Recognition of an Amphi-Trp domain by a minibinder

A phenylalanine in the last strand of the target lay amid a hydrophobic surface shared by a helix and the neighbouring strands. The target was an Amphi-Trp domain-containing protein from unclassified Candidatus Nanohaloarchaea, and its partner was an 82-residue minibinder. All structures and effects on binding were predicted by computer, not measured.

Target sequence: MSEPELDKSFKLDNESLADFLIDIADSLKEDDAVKLDGKEWKLVQPVNDGDSLMRLIKDEEGLEVSFKL

Starting binder: MSIKELLEELLENAGVDAEVKEEPIKGGKKVEAEAIITKKQIVRVIEELAKLVRSGKLAKYLPNANDFRISEVDGTLRLSFQ

Predicted complex (target, then binder):
């Protein structure tokens, strides 16, 4: 059974959440990886040059966006 | 604007060619899309999501607006907005 390398939940206002998303996008552009660093957690996930499966799902509970990196 | 139309606009602005499908479910409706995309398109999807978050447009379709979850399992990154 695989364990997640990251699984974190936050309550963020609009500006903070948008900034967080931009940090992810910038990491992909600059480092070809998702590199996130928090107080007691860190994620480094390289992203291949090939195609990735994206899925968007919106229902009454919310929106989930996923990328198979 | 419907959530379907919002997601269609997001994908178009990100350069992603995907069909956005809507189906009824118990408690409302489910809107979904999937596509095989490039790294540059991943960047653009996330940037477009950030715009929708910053403007407050996405929050209008969410029950809690400020709940966010990020996870990564076996190379799959998940971003959940609630």
């Amino acid at each position: 059974m695989s364990e997640p390398e990251l699984d974190k939940s936050f309550k963020l206002d609009n500006e903070s959440l948008a900034d967080f998303l931009i940090d992810i996008a910038d990491s992909l552009k600059e480092d070809d990886a998702v590199k996130l660093d928090g107080k007691e957690w860190k994620l480094v996930q390289p992203v291949n040059d090939g195609d990735s499966l994206m899925r968007l799902i919106k229902d009454e509970e919310g929106l989930e966006v996923s990328f198979k990196l | 604007m419907s959530i379907k139309e919002l997601l269609e606009e997001l994908l178009e602005n990100a350069g992603v060619d995907a069909e956005v499908k809507e189906e009824p479910i118990k408690g409302g409706k489910k809107v979904e899309a999937e596509a095989i995309i490039t790294k540059k398109q991943i960047v653009r999807v996330i940037e477009e999501l950030a715009k929708l978050v910053r403007s407050g447009k996405l929050a209008k379709y969410l029950p809690n607006a400020n709940d966010f979850r990020i996870s990564e399992v076996d190379g799959t990154l998940r971003l959940s907005f609630q």

The binder's second helix covered that residue, the target's Phe67, and its strands paired with the target's through backbone hydrogen bonds. Each round edited the working design, the best binder so far, and was judged against it.

1. L79E and F81L changed the binder's fourth strand, where Leu79 paired with target Val65 and Phe81 touched target Leu17, Leu21 and Leu63. The model indicated essentially unaltered binding, and neither edit was kept. Both backbone pairings survived, although Leu81 packed only against Leu17. The main chain probably mattered more here than the side chains.

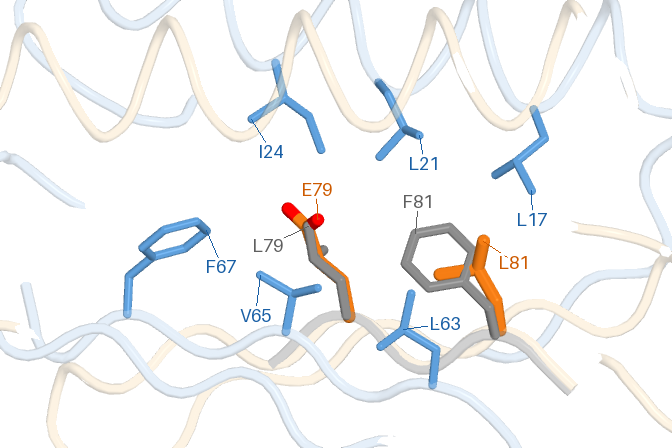
F81L and L79E near target Leu17, Leu21, Leu63 and Val65, with old side chains gray, new ones orange and target residues blue. Only one of the repeated predictions is pictured each time, with dashes for its possible hydrogen bonds; the text goes by what most predictions agree on, which may be fewer bonds.

2. N66G removed a binder loop side chain from a residue that lay against target Leu12 and shared a backbone hydrogen bond with it. The predicted interface became neither stronger nor weaker, and Asn66 stayed. Glycine only grazed target residues 10 to 12, which suggested that this loop contact contributed little.

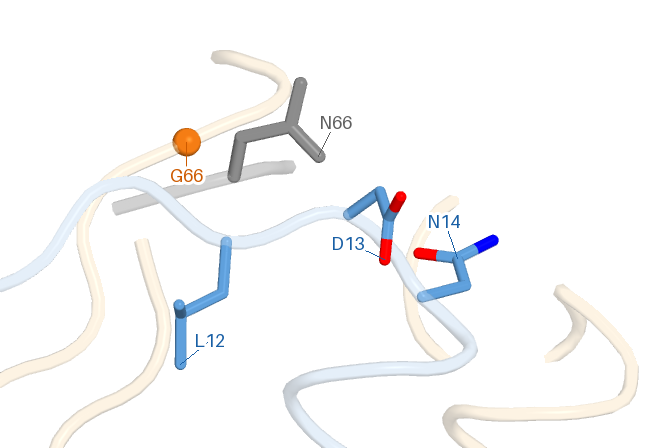
N66G beside target Leu12, Asp13 and Asn14.

3. A35K lengthened a residue of the binder's second strand that paired with target Met54. The variant was expected to match the working design as a binder and was set aside. Lysine preserved the backbone bond and added no contact, consistent with a pairing that needed no particular side chain.

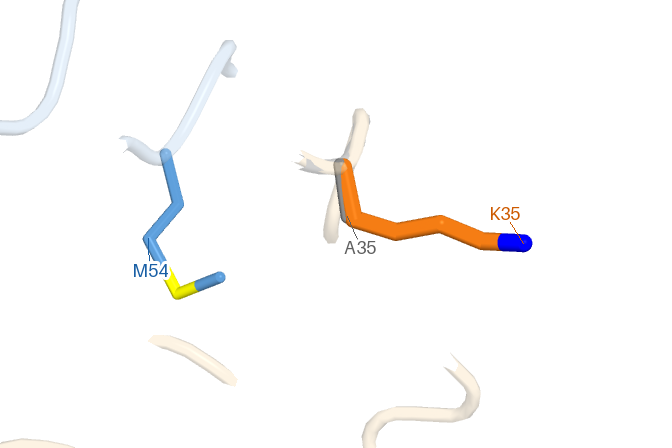
A35K next to target Met54.

4. V45S put a small polar residue in the binder's second helix, where valine touched target Met54 and Phe67. The edit yielded an equivalent predicted binder and was not adopted. Serine reached both residues, perhaps enough to offset its poorer chemical fit to a nonpolar surface.

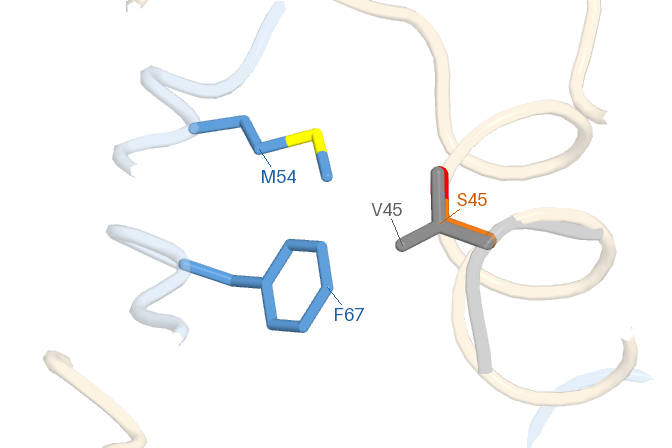
V45S with target Met54 and Phe67.

5. E47W and L49I altered the same helix. Binder Glu47 formed a salt bridge with target Lys29 but lay near the like-charged Asp26, while binder Leu49 touched target Val65. Modelled binding was about the same, so both original residues remained. Tryptophan rested against target Ala25 and Lys29, and isoleucine still met Val65. New packing and relief of repulsion may have balanced the lost bridge.

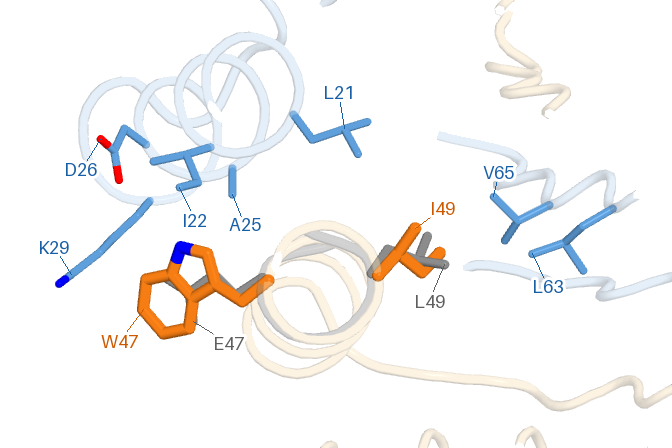
E47W and L49I among target Ala25, Asp26, Lys29 and Val65.

6. L77F enlarged a residue of the binder's fourth strand that touched target Leu69 and paired with Phe67. The computed interface was no stronger or weaker, and leucine was retained. The ring also reached target Ile24, Val34 and Leu36, but binder Val45 and Glu72 lost packing contacts, possibly cancelling the gain.

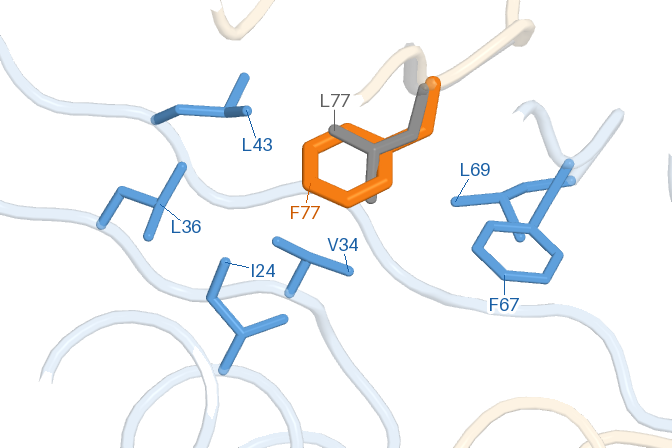
L77F amid target Ile24, Val34, Leu36 and Leu69.

7. F81M replaced the binder's ring against target Leu17, Leu21 and Leu63 with a flexible chain. The variant was predicted to equal the working design, which stood. Methionine kept the Leu17 contact and the backbone bond to Leu63, while binder Leu49 took up contact with Leu21. The ring again appeared dispensable.

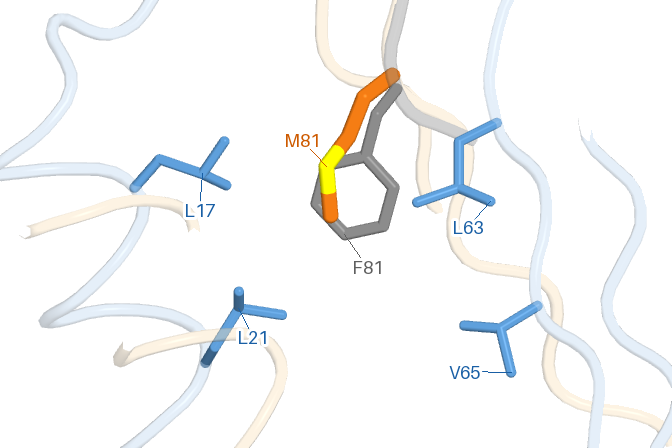
F81M near target Leu17, Leu21 and Leu63.

8. L62E charged a binder loop residue that lay against target Gly62. This gave a binder of comparable predicted strength and was not pursued. Glutamate formed a salt bridge with target Lys58 and reached Leu63, but binder Tyr61 lost its hydrogen bond to Lys58. One polar interaction seemed to have replaced another.

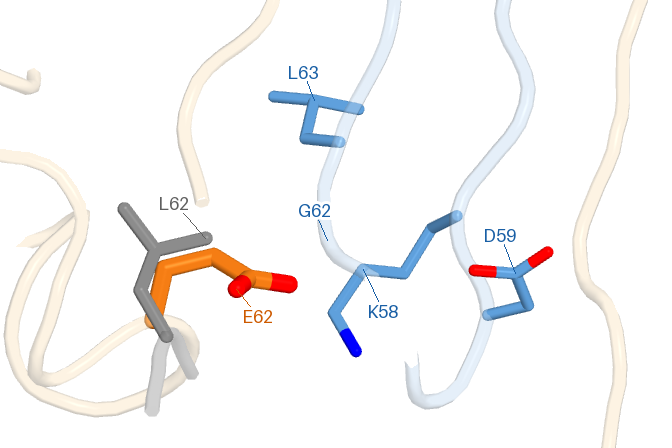
L62E with target Lys58, Gly62 and Leu63.

9. I36L and S71K edited the binder's second and third strands, where Ile36 touched target Asp51 and Leu53, and Ser71 touched target Asp7. The model indicated improved binding, and both edits entered the working design. Leu36 kept only the Leu53 contact, and Lys71 lay against Asp7 without a salt bridge. Positive charge near that acid might have helped, but the contacts offered no clear explanation, and neither edit could be credited alone.

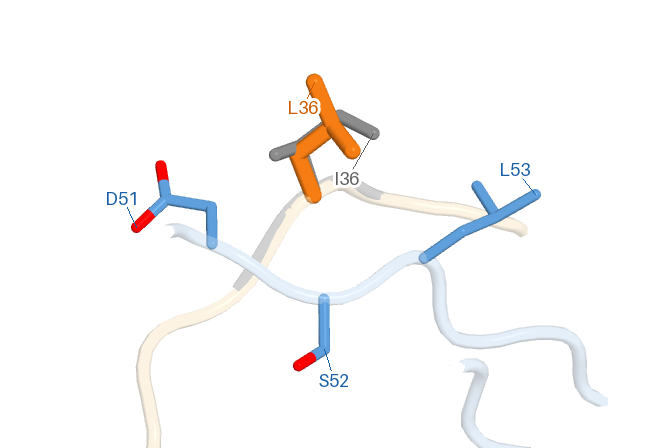
I36L beside target Asp51, Ser52 and Leu53.

10. R54K and V73R came next. Arg54, in the binder's second helix, bridged to target Glu15 and Asp19 and touched Ala18; Val73, in its third strand, met target Glu5. Predicted interface strength hardly moved, and the pair was dropped. Lysine kept Glu15 and Ala18 but lost Asp19, and Arg73 merely brushed target Ser2. The Asp19 bridge was apparently not essential.

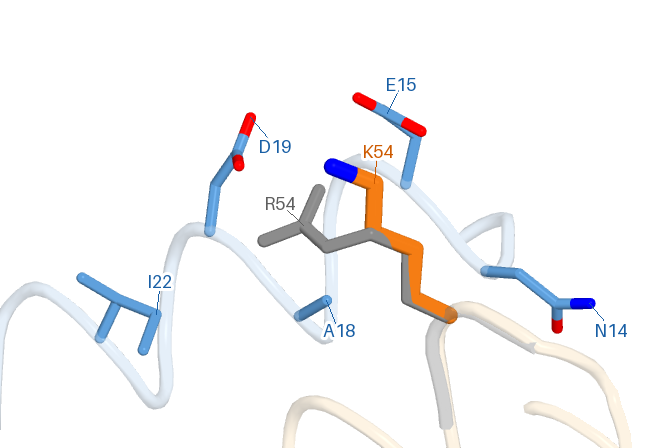
R54K facing target Glu15, Ala18 and Asp19.

11. V45M and R54H revisited the binder's valine against target Met54 and Phe67 and its arginine bridging Glu15 and Asp19. The variant was computed to bind as well as the working design and was not carried forward. Methionine added contact with target Leu56, while histidine touched only Ala18. Either the packing compensated, or the bridges had been worth little, as is common in solvent-exposed positions.

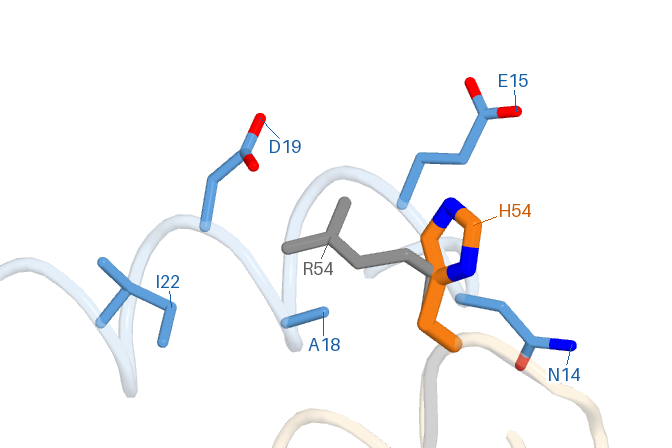
R54H opposite target Glu15, Ala18 and Asp19.

12. F81D placed an acid where the binder's ring met target Leu17, Leu21 and Leu63. The result was an equivalent binder in the prediction, and Phe81 stayed. Aspartate gave up the leucine packing, touched target Gly62 and added a hydrogen bond to the Leu63 backbone. Every variant here preserved the strand pairing and brought binder Leu49 against Leu21, which may explain the tolerance.

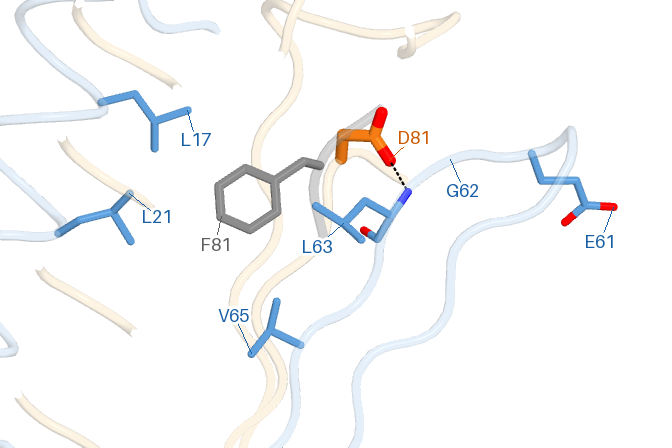
F81D with target Leu17, Leu21, Gly62 and Leu63.

13. G27Y added an aromatic side chain to a binder loop that only skimmed target Glu60. Modelling showed binding much as before, and glycine was kept. Tyrosine came into no firmer contact, so the position probably lay too far out for bulk to help.

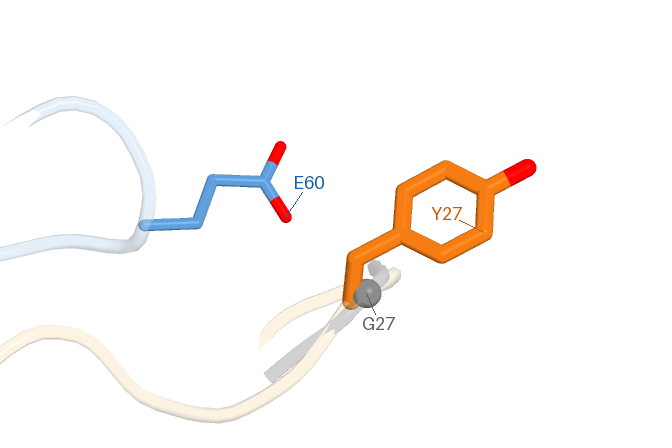
G27Y near target Glu60.

14. K29Q neutralised a lysine in the binder's second strand, at the fringe of target Lys58, Asp59 and Glu60. The interface was expected to be neither tighter nor looser, and the edit was discarded. Glutamine stayed equally peripheral, suggesting that the charge had done little for those acids.

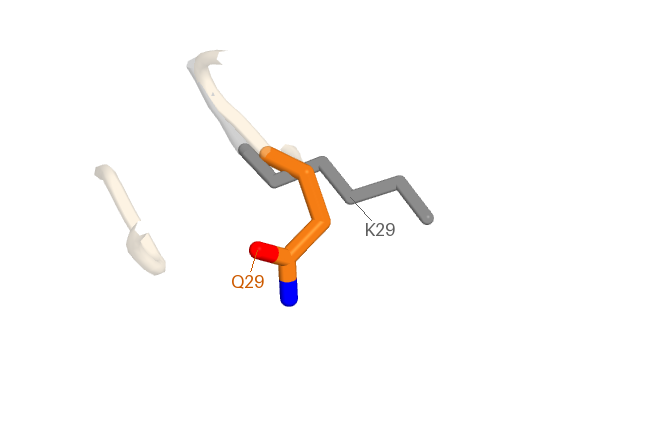
K29Q, with no target residue close enough to be drawn.

15. K26I and I46F changed a binder loop lysine without steady target contact and a second-helix isoleucine touching target Leu21, Ala25 and Phe67. The working design was matched in predicted binding and remained in place. Ile26 found no partner, while Phe46 extended to target Ile24 and Leu28. Binder Leu11 lost target Met54, and Asp74 lost its bond to target Lys68, so the ring may have fitted at a cost elsewhere.

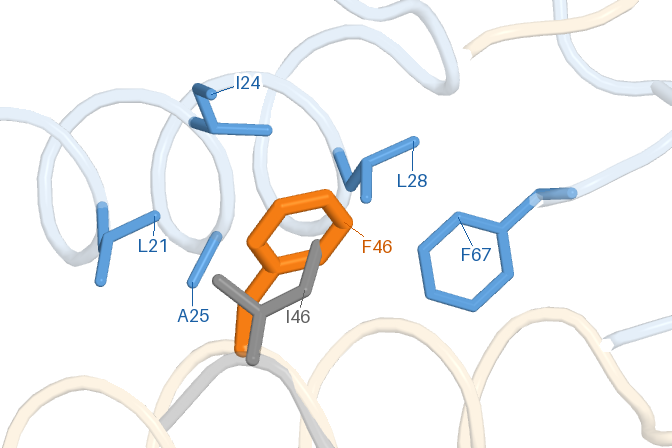
I46F against target Leu21, Ile24, Ala25, Leu28 and Phe67.

16. E72K reversed a charge in the binder's third strand, where glutamate paired with target Leu6 and touched Leu43. The edit yielded a tighter predicted binder and joined the working design. Lysine kept those contacts and added a salt bridge and backbone pairing with target Glu5, plus a hydrogen bond to Gln45. Nearby, binder Lys71 reached target Pro4, and Asp74 bonded to target Ser2. The new charge probably helped secure the target's acidic amino-terminal segment.

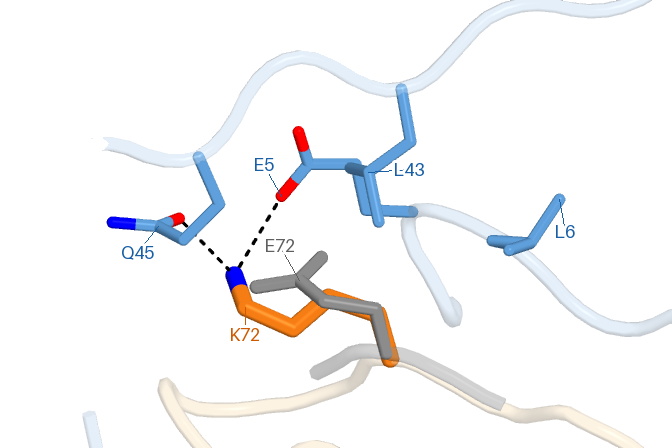
E72K among target Glu5, Leu6, Leu43 and Gln45.

17. K71M removed the charge from the adjacent binder lysine, which touched target Pro4 and Asp7. Computed binding was essentially unchanged, and lysine was retained. Methionine lost Pro4 but still lay against Asp7. With Lys72 present, charge at position 71 seemed unnecessary, weakening the electrostatic reading of round 9.

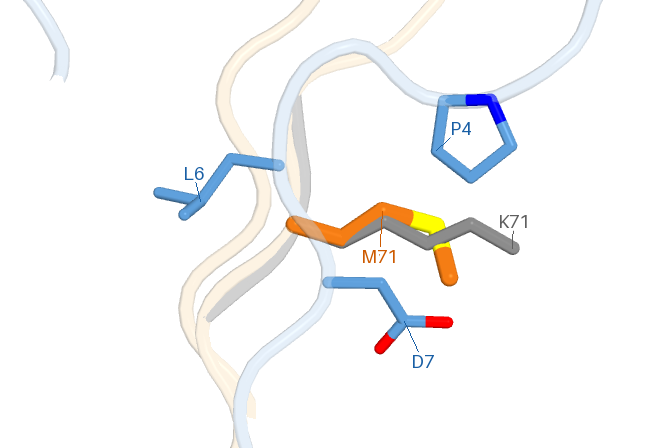
K71M beside target Pro4, Leu6 and Asp7.

The best design came from round 16 and carried I36L, S71K and E72K. Its interface was modelled with confidence, and it was predicted to bind far better than the starting design.

Final binder: MSIKELLEELLENAGVDAEVKEEPIKGGKKVEAEALITKKQIVRVIEELAKLVRSGKLAKYLPNANDFRIKKVDGTLRLSFQ

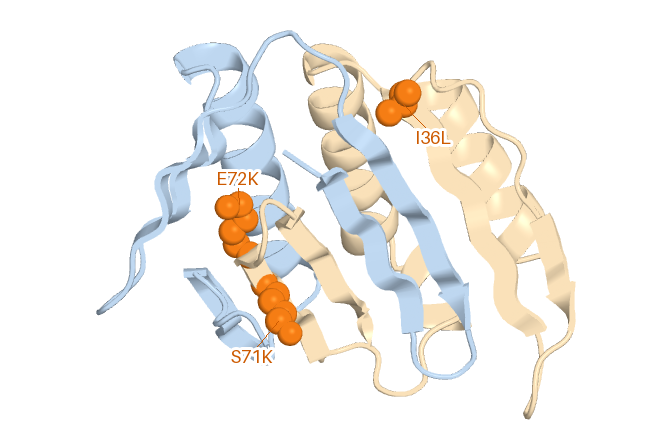
The final complex, with the target pale blue, the binder pale orange and the side chains changed from the start as orange spheres.

The predictions favored a binder that paired its strands with the target's around Leu6 to Phe10, Ser52 to Lys58 and Leu63 to Leu69. Between them, nonpolar binder residues covered the hydrophobic surface: Ile37, Ile42 and Ile46 at target Phe67, Ala50 and Val53 along the target's helix, and Phe68 and Ile70 at target Phe20. Most of these were never varied, so their importance was inferred from contacts alone.

The clearest preference was for lysine over glutamate at binder position 72, within reach of target Glu5 and Gln45. Leu36 and Lys71 were favored as a pair, although methionine later served equally at 71. Position 45 accepted small or long side chains, and 81 accepted aromatic, aliphatic or acidic ones. No round plainly weakened predicted binding, so there was little to avoid beyond an acid at 72. The predictions gave no reason, however, to add bulk at 46 or 77, or to edit fringe positions such as 27 and 29.